Side-chain replacements in a minibinder against a DUF192 protein

Our target is a DUF192 domain-containing protein from Sedimenticola.

Target sequence: MLALLLVNLLAGCREVDRITVQVNGVDAQVEVAATPDSRQLGLMYRQQLGDDEGLLMIFAEPKEVSLWMLNTPLPLDVGFFDQQGVLRSVLPMQPDGGERLYHSPPGTLYALEMKQGWFERNALQPGASLRLPYAITGE

Starting binder sequence: GVFFDEGDVDALLRIYKNNDKEVEKFIKKIKKRIKNADRDGLPEASKKLLEKILKMLEKKFAERKAEKAAQ

In silico complex, binder last:
């Protein structure tokens, strides 16, 4: 009884709601950042991620976006996808206290932040296709 | 985080609603980035974006500080 309660408590405290998306059939388990607050927070203060875990930013409309690594200690790569879910650009991002800005192409609707190396390890290049398990609209 | 429009500035200020020092450090970083833009080869579009964000941030932060002082 006590051990079962302790295990459930620890699992609940560490659980983050993730969905599985695919890029050219490669799975990623991502948190969804579809609101201004969640997109601004991003992966701030996150000390660890699993090798196939990340964050998917979804914008309300296709646009040019700039990202930064304020208070974000994990080295990340970001993939920028257009409204058809086509990967247009991949940029490495470094934990620099927010000194650099990282710019998307025009027409970006999705930004997928993964632990650095994920796109290269999976041979994912511009032209790759993002697939969501269901429709999600940015706010 | 994202640096694009007024909503993104509002989100930043909400994240740091009880930490004026952190907001001040961020403003200082933006100002320094703008000041050094030509030296560092920052594209003109990026510089204009930083100037827009700084203007919105300074305005909203000043309003927040004035509101706190009136209470």
């Amino acid at each position: 009884m006590l051990a079962l309660l302790l295990v459930n408590l620890l699992a609940g405290c560490r659980e983050v709601d993730r969905i599985t998306v695919q890029v050219n059939g490669v799975d990623a388990q991502v948190e969804v950042a579809a609101t201004p607050d969640s997109r601004q927070l991003g992966l701030m203060y996150r000390q660890q991620l699993g090798d196939d875990e990340g964050l998917l930013m979804i914008f309300a409309e296709p646009k040019e976006v700039s990202l930064w690594m304020l208070n974000t200690p994990l080295p990340l790569d970001v993939g920028f996808f257009d409204q058809q879910g086509v990967l247009r650009s991949v940029l490495p991002m470094q934990p620099d206290g927010g000194e650099r800005l990282y710019h998307s192409p025009p027409g970006t609707l999705y930004a997928l932040e993964m632990k650095q190396g994920w796109f290269e390890r999976n041979a994912l290049q511009p032209g790759a296709s993002l697939r969501l398990p269901y429709a999600i609209t940015g706010e | 985080g994202v640096f694009f429009d007024e909503g993104d500035v509002d989100a930043l200020l909400r994240i740091y609603k009880n930490n004026d020092k952190e907001v001040e450090k961020f403003i200082k970083k933006i100002k320094k980035r703008i000041k050094n833009a030509d030296r560092d080869g920052l594209p003109e579009a990026s510089k204009k974006l930083l100037e827009k964000i700084l203007k919105m941030l300074e305005k909203k932060f000043a309003e927040r500080k004035a509101e706190k002082a009136a209470q």

All the structures and binding effects we discuss are computed predictions, and none comes from a laboratory measurement.

We begin with L12A+I15P, in the binder's first helix. L12 rests against target Q40, and I15 against target Q40 and L41. The short version for L12A+I15P: likely worse binding in the prediction. The model cannot place this candidate reliably. Alanine offers less packing surface and proline tends to break helices, so either replacement could be responsible. The starting design remains the current lead.

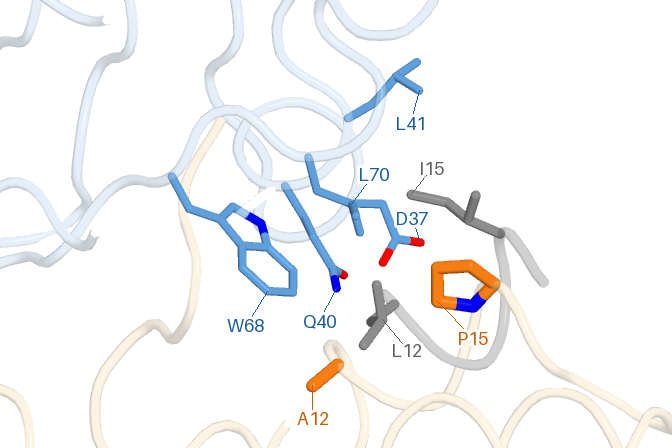
L12A+I15P near target Q40 and L41, with old side chains in gray, new ones in orange and target residues in blue. The close-ups each come from a single predicted structure, whose polar contacts are dashed; the text follows the consensus of the predictions, so the two can differ.

Next is R14K, on the same helix, where the arginine lies against target D37 and forms a salt bridge with it. If you make R14K in this binder, predicted binding goes down. No dependable pose emerges, but since lysine is also positive, we can infer that charge alone is not enough here.

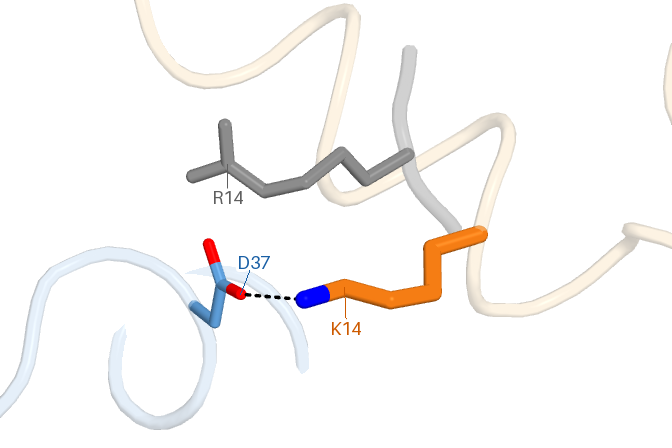
R14K beside target D37.

R14Y gives that same partner of target D37 an aromatic ring. After R14Y, the computed affinity is lower. The placement is again uncertain. Perhaps a rigid ring fits this spot less well than arginine's long, flexible chain.

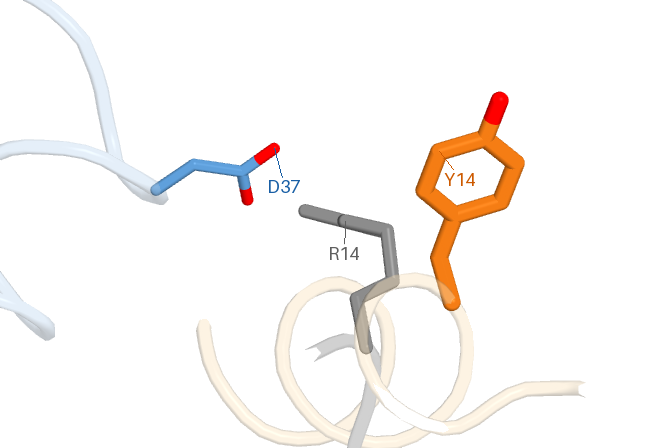
R14Y beside target D37.

Now take G1T+L50V. Binder G1 makes a backbone-to-backbone hydrogen bond with target W68, while L50, in the third helix, leans on target L101. In terms of predicted binding, G1T+L50V makes the binder inferior to the current lead. There is no trustworthy pose to inspect. Threonine might crowd the chain's tip, or valine might fall short of target L101, and we cannot separate the two.

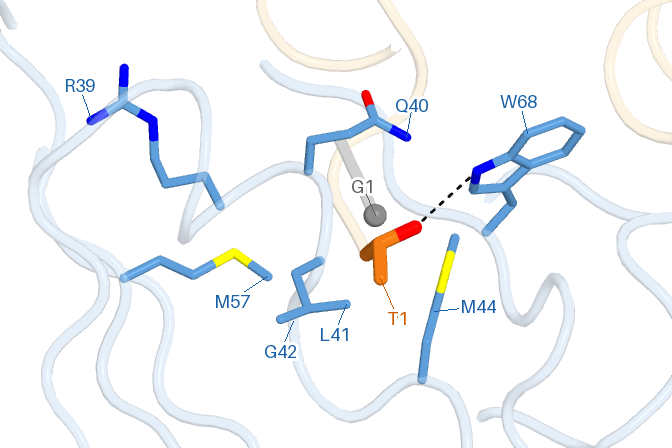
G1T among target R39, Q40, M57 and W68.

With L12R we return to the leucine that sits against target Q40. Modeling suggests that, upon L12R, the binder loses affinity. Its new contacts are unresolved, though a charged group plausibly suits this packing position poorly. The starting design is still the current lead.

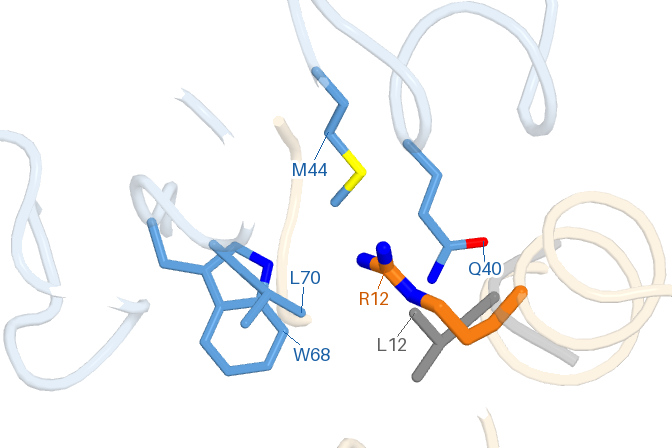
L12R near target Q40, M44, W68 and L70.

G7E changes a first-helix glycine that only grazes target P36. This candidate's affinity is estimated to be higher than that of the current lead. E7 now packs against target P36, and elsewhere binder E22 gains a hydrogen bond to target N71. Glutamate probably helps by giving the proline ring a side chain to rest on, and it may also steady the helix. We carry G7E forward.

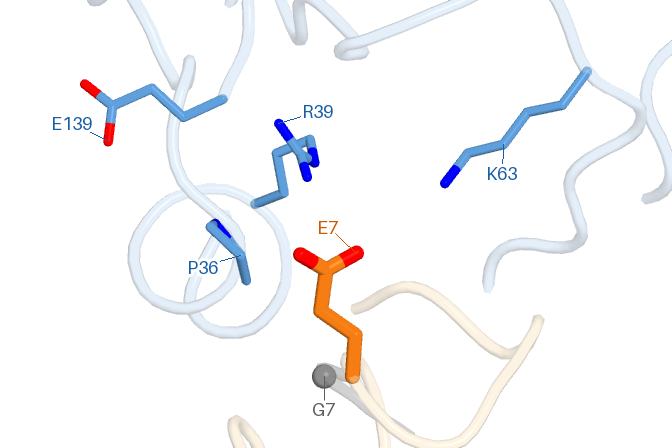
G7E with target P36, R39 and K63.

F4Q lies in the binder's opening loop, where the phenylalanine touches target K63. The short version for F4Q: better binding is expected. Q4 settles against E64 and V65, at the start of a target strand. Binder V2 also reaches target V65, and binder E7 forms a salt bridge with target K63. A slimmer, polar side chain may let the loop lie more snugly along that strand. F4Q joins the current lead.

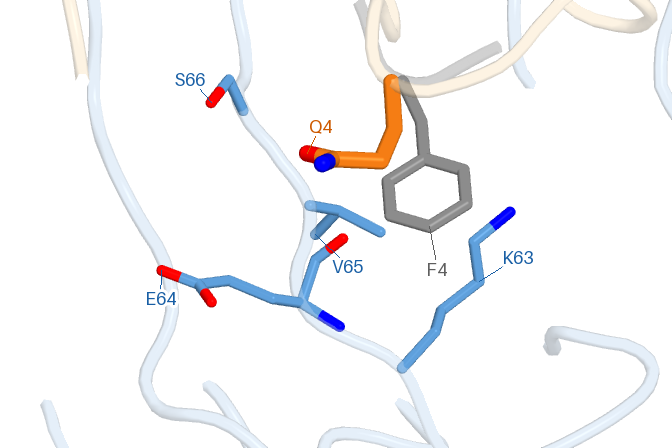
F4Q alongside target K63, E64, V65 and S66.

In the second helix we have K29I. The lysine contacts target L70 and hydrogen-bonds to the backbone of target G97. If you make K29I, modeled binding stays about where it was. Isoleucine merely brushes target W68, G97, G98 and E99, which suggests that the lysine's contacts are dispensable. The current lead keeps K29.

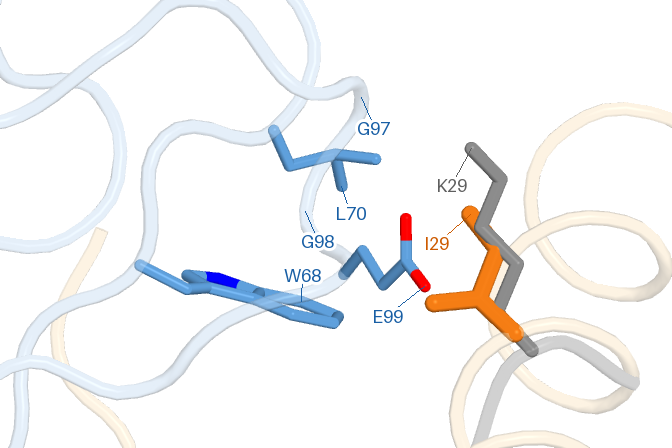
K29I near target W68, L70 and the G97 to E99 loop.

Y16R replaces a first-helix tyrosine that hydrogen-bonds to target Y45 and N71. After Y16R, the predicted affinity is much lower. The binder adopts a different pose, with R16 lying on target E99 and bonding to the backbone of target G98 and E99. The tyrosine presumably helps set the binder's orientation, so it stays.

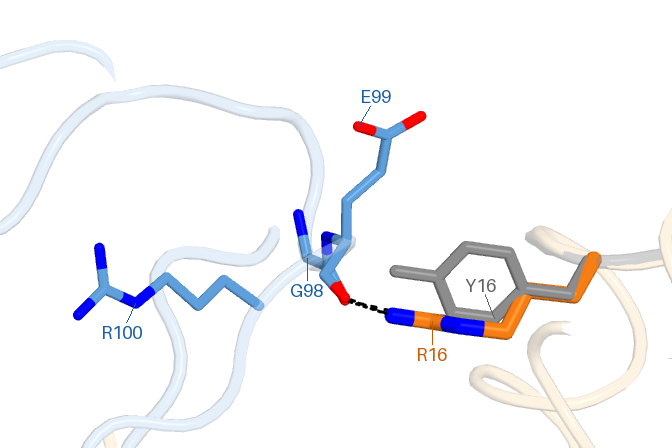
Y16R by target G98, E99 and R100, with the old binder laid onto the new pose.

A11G removes the methyl group that the first helix tucks against target P36, D37 and Q40. For binding the target, A11G is predicted to make the binder far inferior to the current lead. The model finds no convincing arrangement. Lost packing and a more flexible helix are both plausible causes.

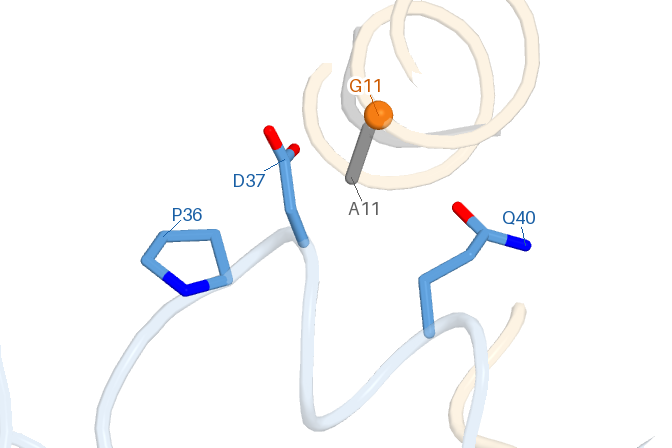
A11G facing target P36, D37 and Q40.

A11H puts a ring into that same space beside target P36, D37 and Q40. Modeling suggests that, upon A11H, the binder loses a great deal of affinity. This pose is unreliable too. With both a smaller and a larger residue faring badly, the space seems to be about the size of alanine, and A11 remains.

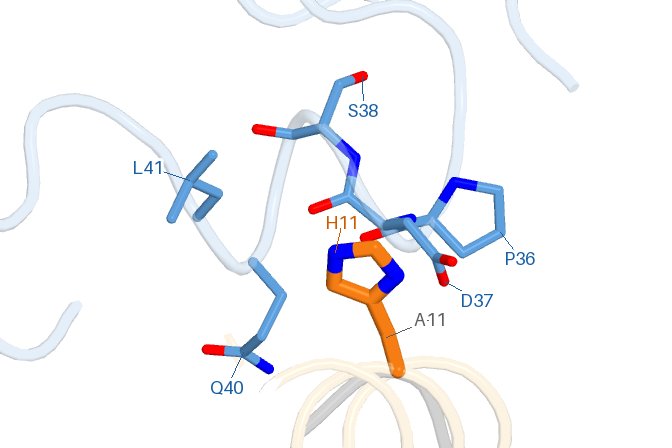
A11H near target P36, D37 and Q40, with the candidate laid onto the earlier design's pose.

L50F enlarges the third-helix residue that rests on target L101. The L50F candidate's affinity is estimated to be higher than the current lead's. F50 keeps that contact, binder L49 joins it, and binder L12 now reaches target W68. Meanwhile, binder V2 loses its contact with target V65, Q4 its packing with target E64, and E22 its hydrogen bond to target N71. Broader hydrophobic packing appears to outweigh those losses. We carry L50F forward.

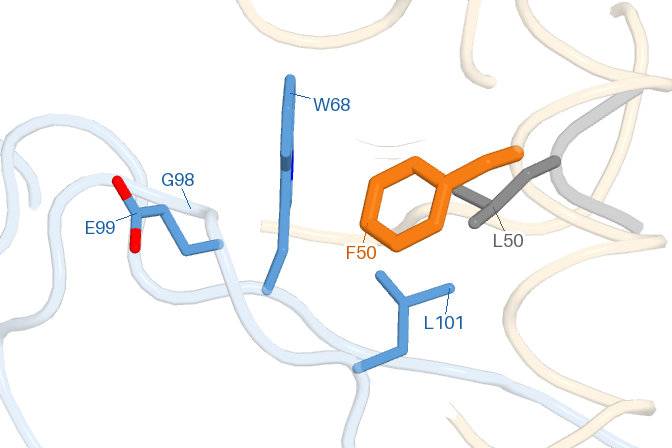
L50F with target L101 and W68.

Consider L12K+E22L. Binder L12 now touches target Q40 and W68, while E22, in the second helix, only skims target N71. The short version for L12K+E22L: likely much worse binding, by the model's estimate. K12 keeps target Q40 but loses W68, and L22 has no stable partner. Binder Y16 loses its hydrogen bonds to target Y45 and N71, and R14 its packing against target D37. New contacts from binder V2, F26 and R33 apparently do not compensate. Given L12R, I suspect the positive charge at position 12, although this pair does not isolate it.

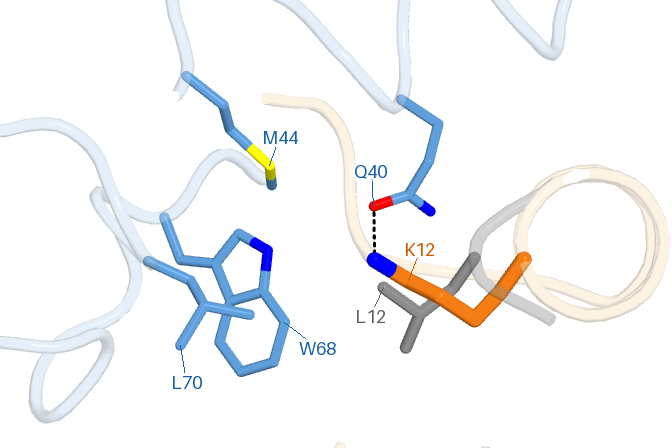
L12K among target Q40, M44, W68 and L70.

E22V changes only that glutamate at the fringe of target N71. If you make E22V, expected binding stays essentially put. Valine finds no lasting contact, so this position seems to contribute little in the current lead, which keeps E22.

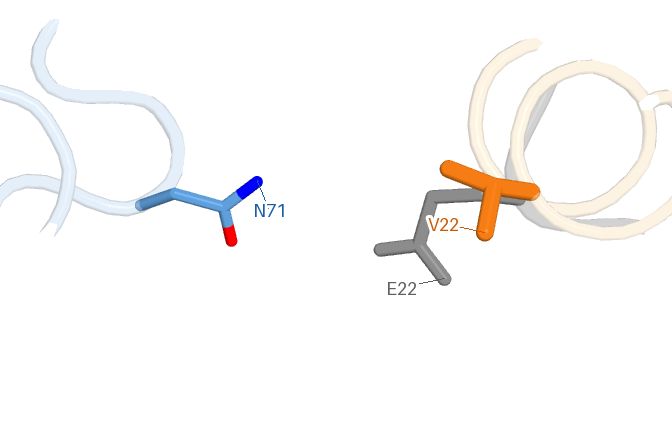
E22V near target N71.

D8Q+I15H takes us back to the first helix. D8 has a backbone hydrogen bond with target Q40, and I15 nestles against target Q40 and L41. After D8Q+I15H, the computed affinity is far lower. Both new residues make only glancing contact, Q8 with target P36 and Q40, and H15 with target Q40, L41 and Y45. Binder V2 trades its backbone bond to target Q40 for one to R39. Binder L12 and R14 lose packing, while Q4 and K29 pick up contacts. The fit around target Q40 seems to loosen, through either replacement or both.

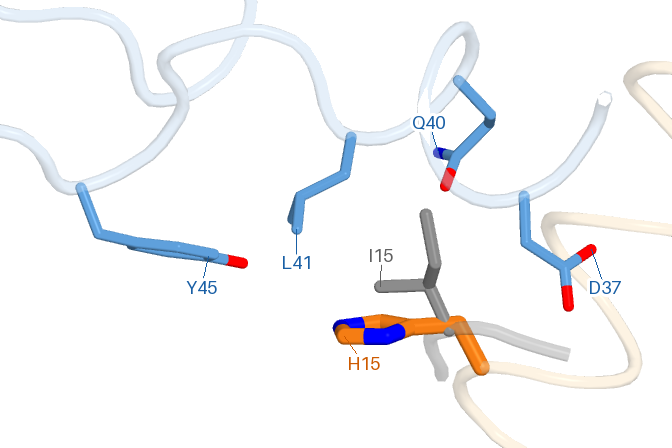
I15H near target Q40, L41 and Y45.

R14M puts an uncharged chain in place of the arginine that pairs with target D37. In terms of modeled binding, R14M leaves the binder on par with the current lead. Methionine hardly reaches target D37, so the salt bridge looks unnecessary in this design. A long, flexible chain cannot be the whole explanation, since lysine fared worse. Lysine and tyrosine were tried in the starting design, however, which may have been less forgiving. We keep R14.

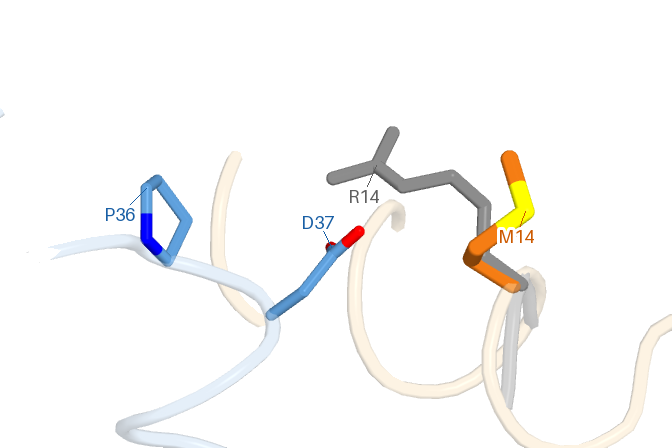
R14M beside target P36 and D37.

Q4N+S46D alters two separate regions. Binder Q4 lies against target V65 and hydrogen-bonds to target S66, including its backbone. S46, in the third helix, hydrogen-bonds to target H103. Modeling suggests that, upon Q4N+S46D, the binder gains affinity. N4 bonds to the backbone of target E64 and S66 and packs against V65 and S66. D46 keeps the bond to target H103 and adds contact with L101. Binder D5 and E7 lose their salt bridges to target K63. The shorter amide may match the strand better, and aspartate may be a better partner for histidine, but neither can take the credit alone. Both enter the current lead.

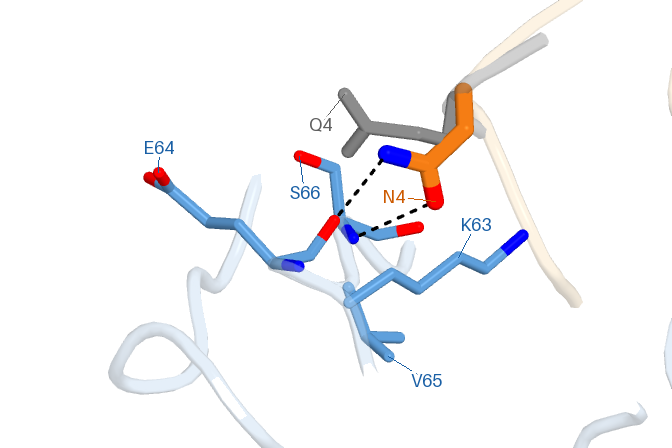
Q4N alongside target E64, V65 and S66.

Now we look at V2D+E22Y. In the opening loop, V2 sits among target R39, M57, F59 and L67, with a backbone hydrogen bond to target Q40. Binder E22 just grazes target Y45 and N71. This candidate's affinity is estimated to be lower than that of the current lead. D2 keeps the backbone bond and forms salt bridges with target R39 and K63, and Y22 hydrogen-bonds to target N71. But the valine's hydrophobic packing is gone, and binder N4 slips off target V65. The new polar contacts probably fail to repay those losses, though the two replacements are not separated here. Neither is kept.

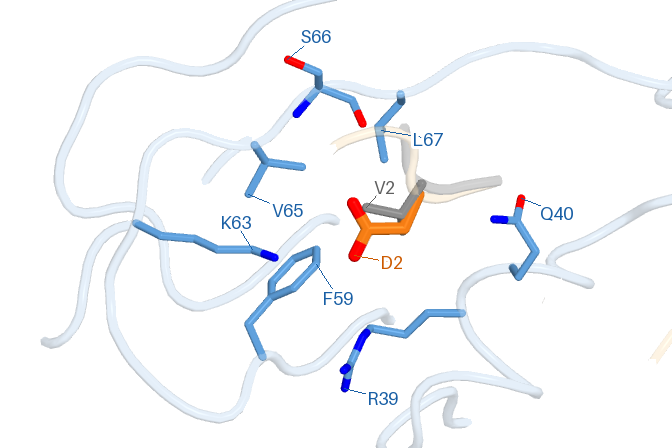
V2D among target R39, Q40, F59, K63 and L67.

The best design overall therefore carries F4N+G7E+S46D+L50F. It is predicted to bind far better than the start, and its interface is modeled with confidence.

Final binder sequence: GVFNDEEDVDALLRIYKNNDKEVEKFIKKIKKRIKNADRDGLPEADKKLFEKILKMLEKKFAERKAEKAAQ

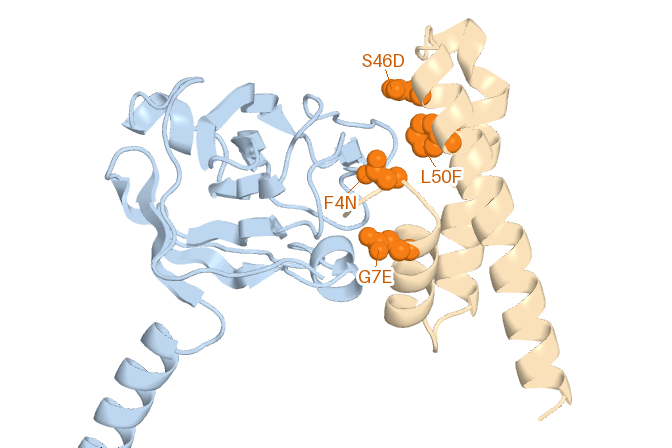
The whole final complex, with the target pale blue, the binder pale orange and the side chains that differ from the start as orange spheres.

So what does this target want from a binder? The predictions favor an opening loop that pairs backbone to backbone with the target, binder G1 with target W68 and binder F3 with target S66. That loop does best with a hydrophobic V2 against target M57, F59 and L67, and an amide side chain at position 4 along target E64 to S66.

On the binder's first helix, they favor glutamate over glycine at 7, alanine at 11, aliphatic side chains at 12 and 15 around target Q40, and tyrosine at 16 for target Y45 and N71. On the third helix, they favor phenylalanine at 50 against target L101 and, in company with N4, aspartate at 46 beside target H103. Binder positions 22 and 29 look more tolerant, and position 14 accepts methionine as well as arginine in the later design.

The predictions argue against shrinking or enlarging binder A11, placing a positive charge at 12 or arginine at 16, and using lysine or tyrosine at 14. From paired replacements only, they also caution against proline or histidine at 15, and against trading the hydrophobic packing at position 2 for salt bridges.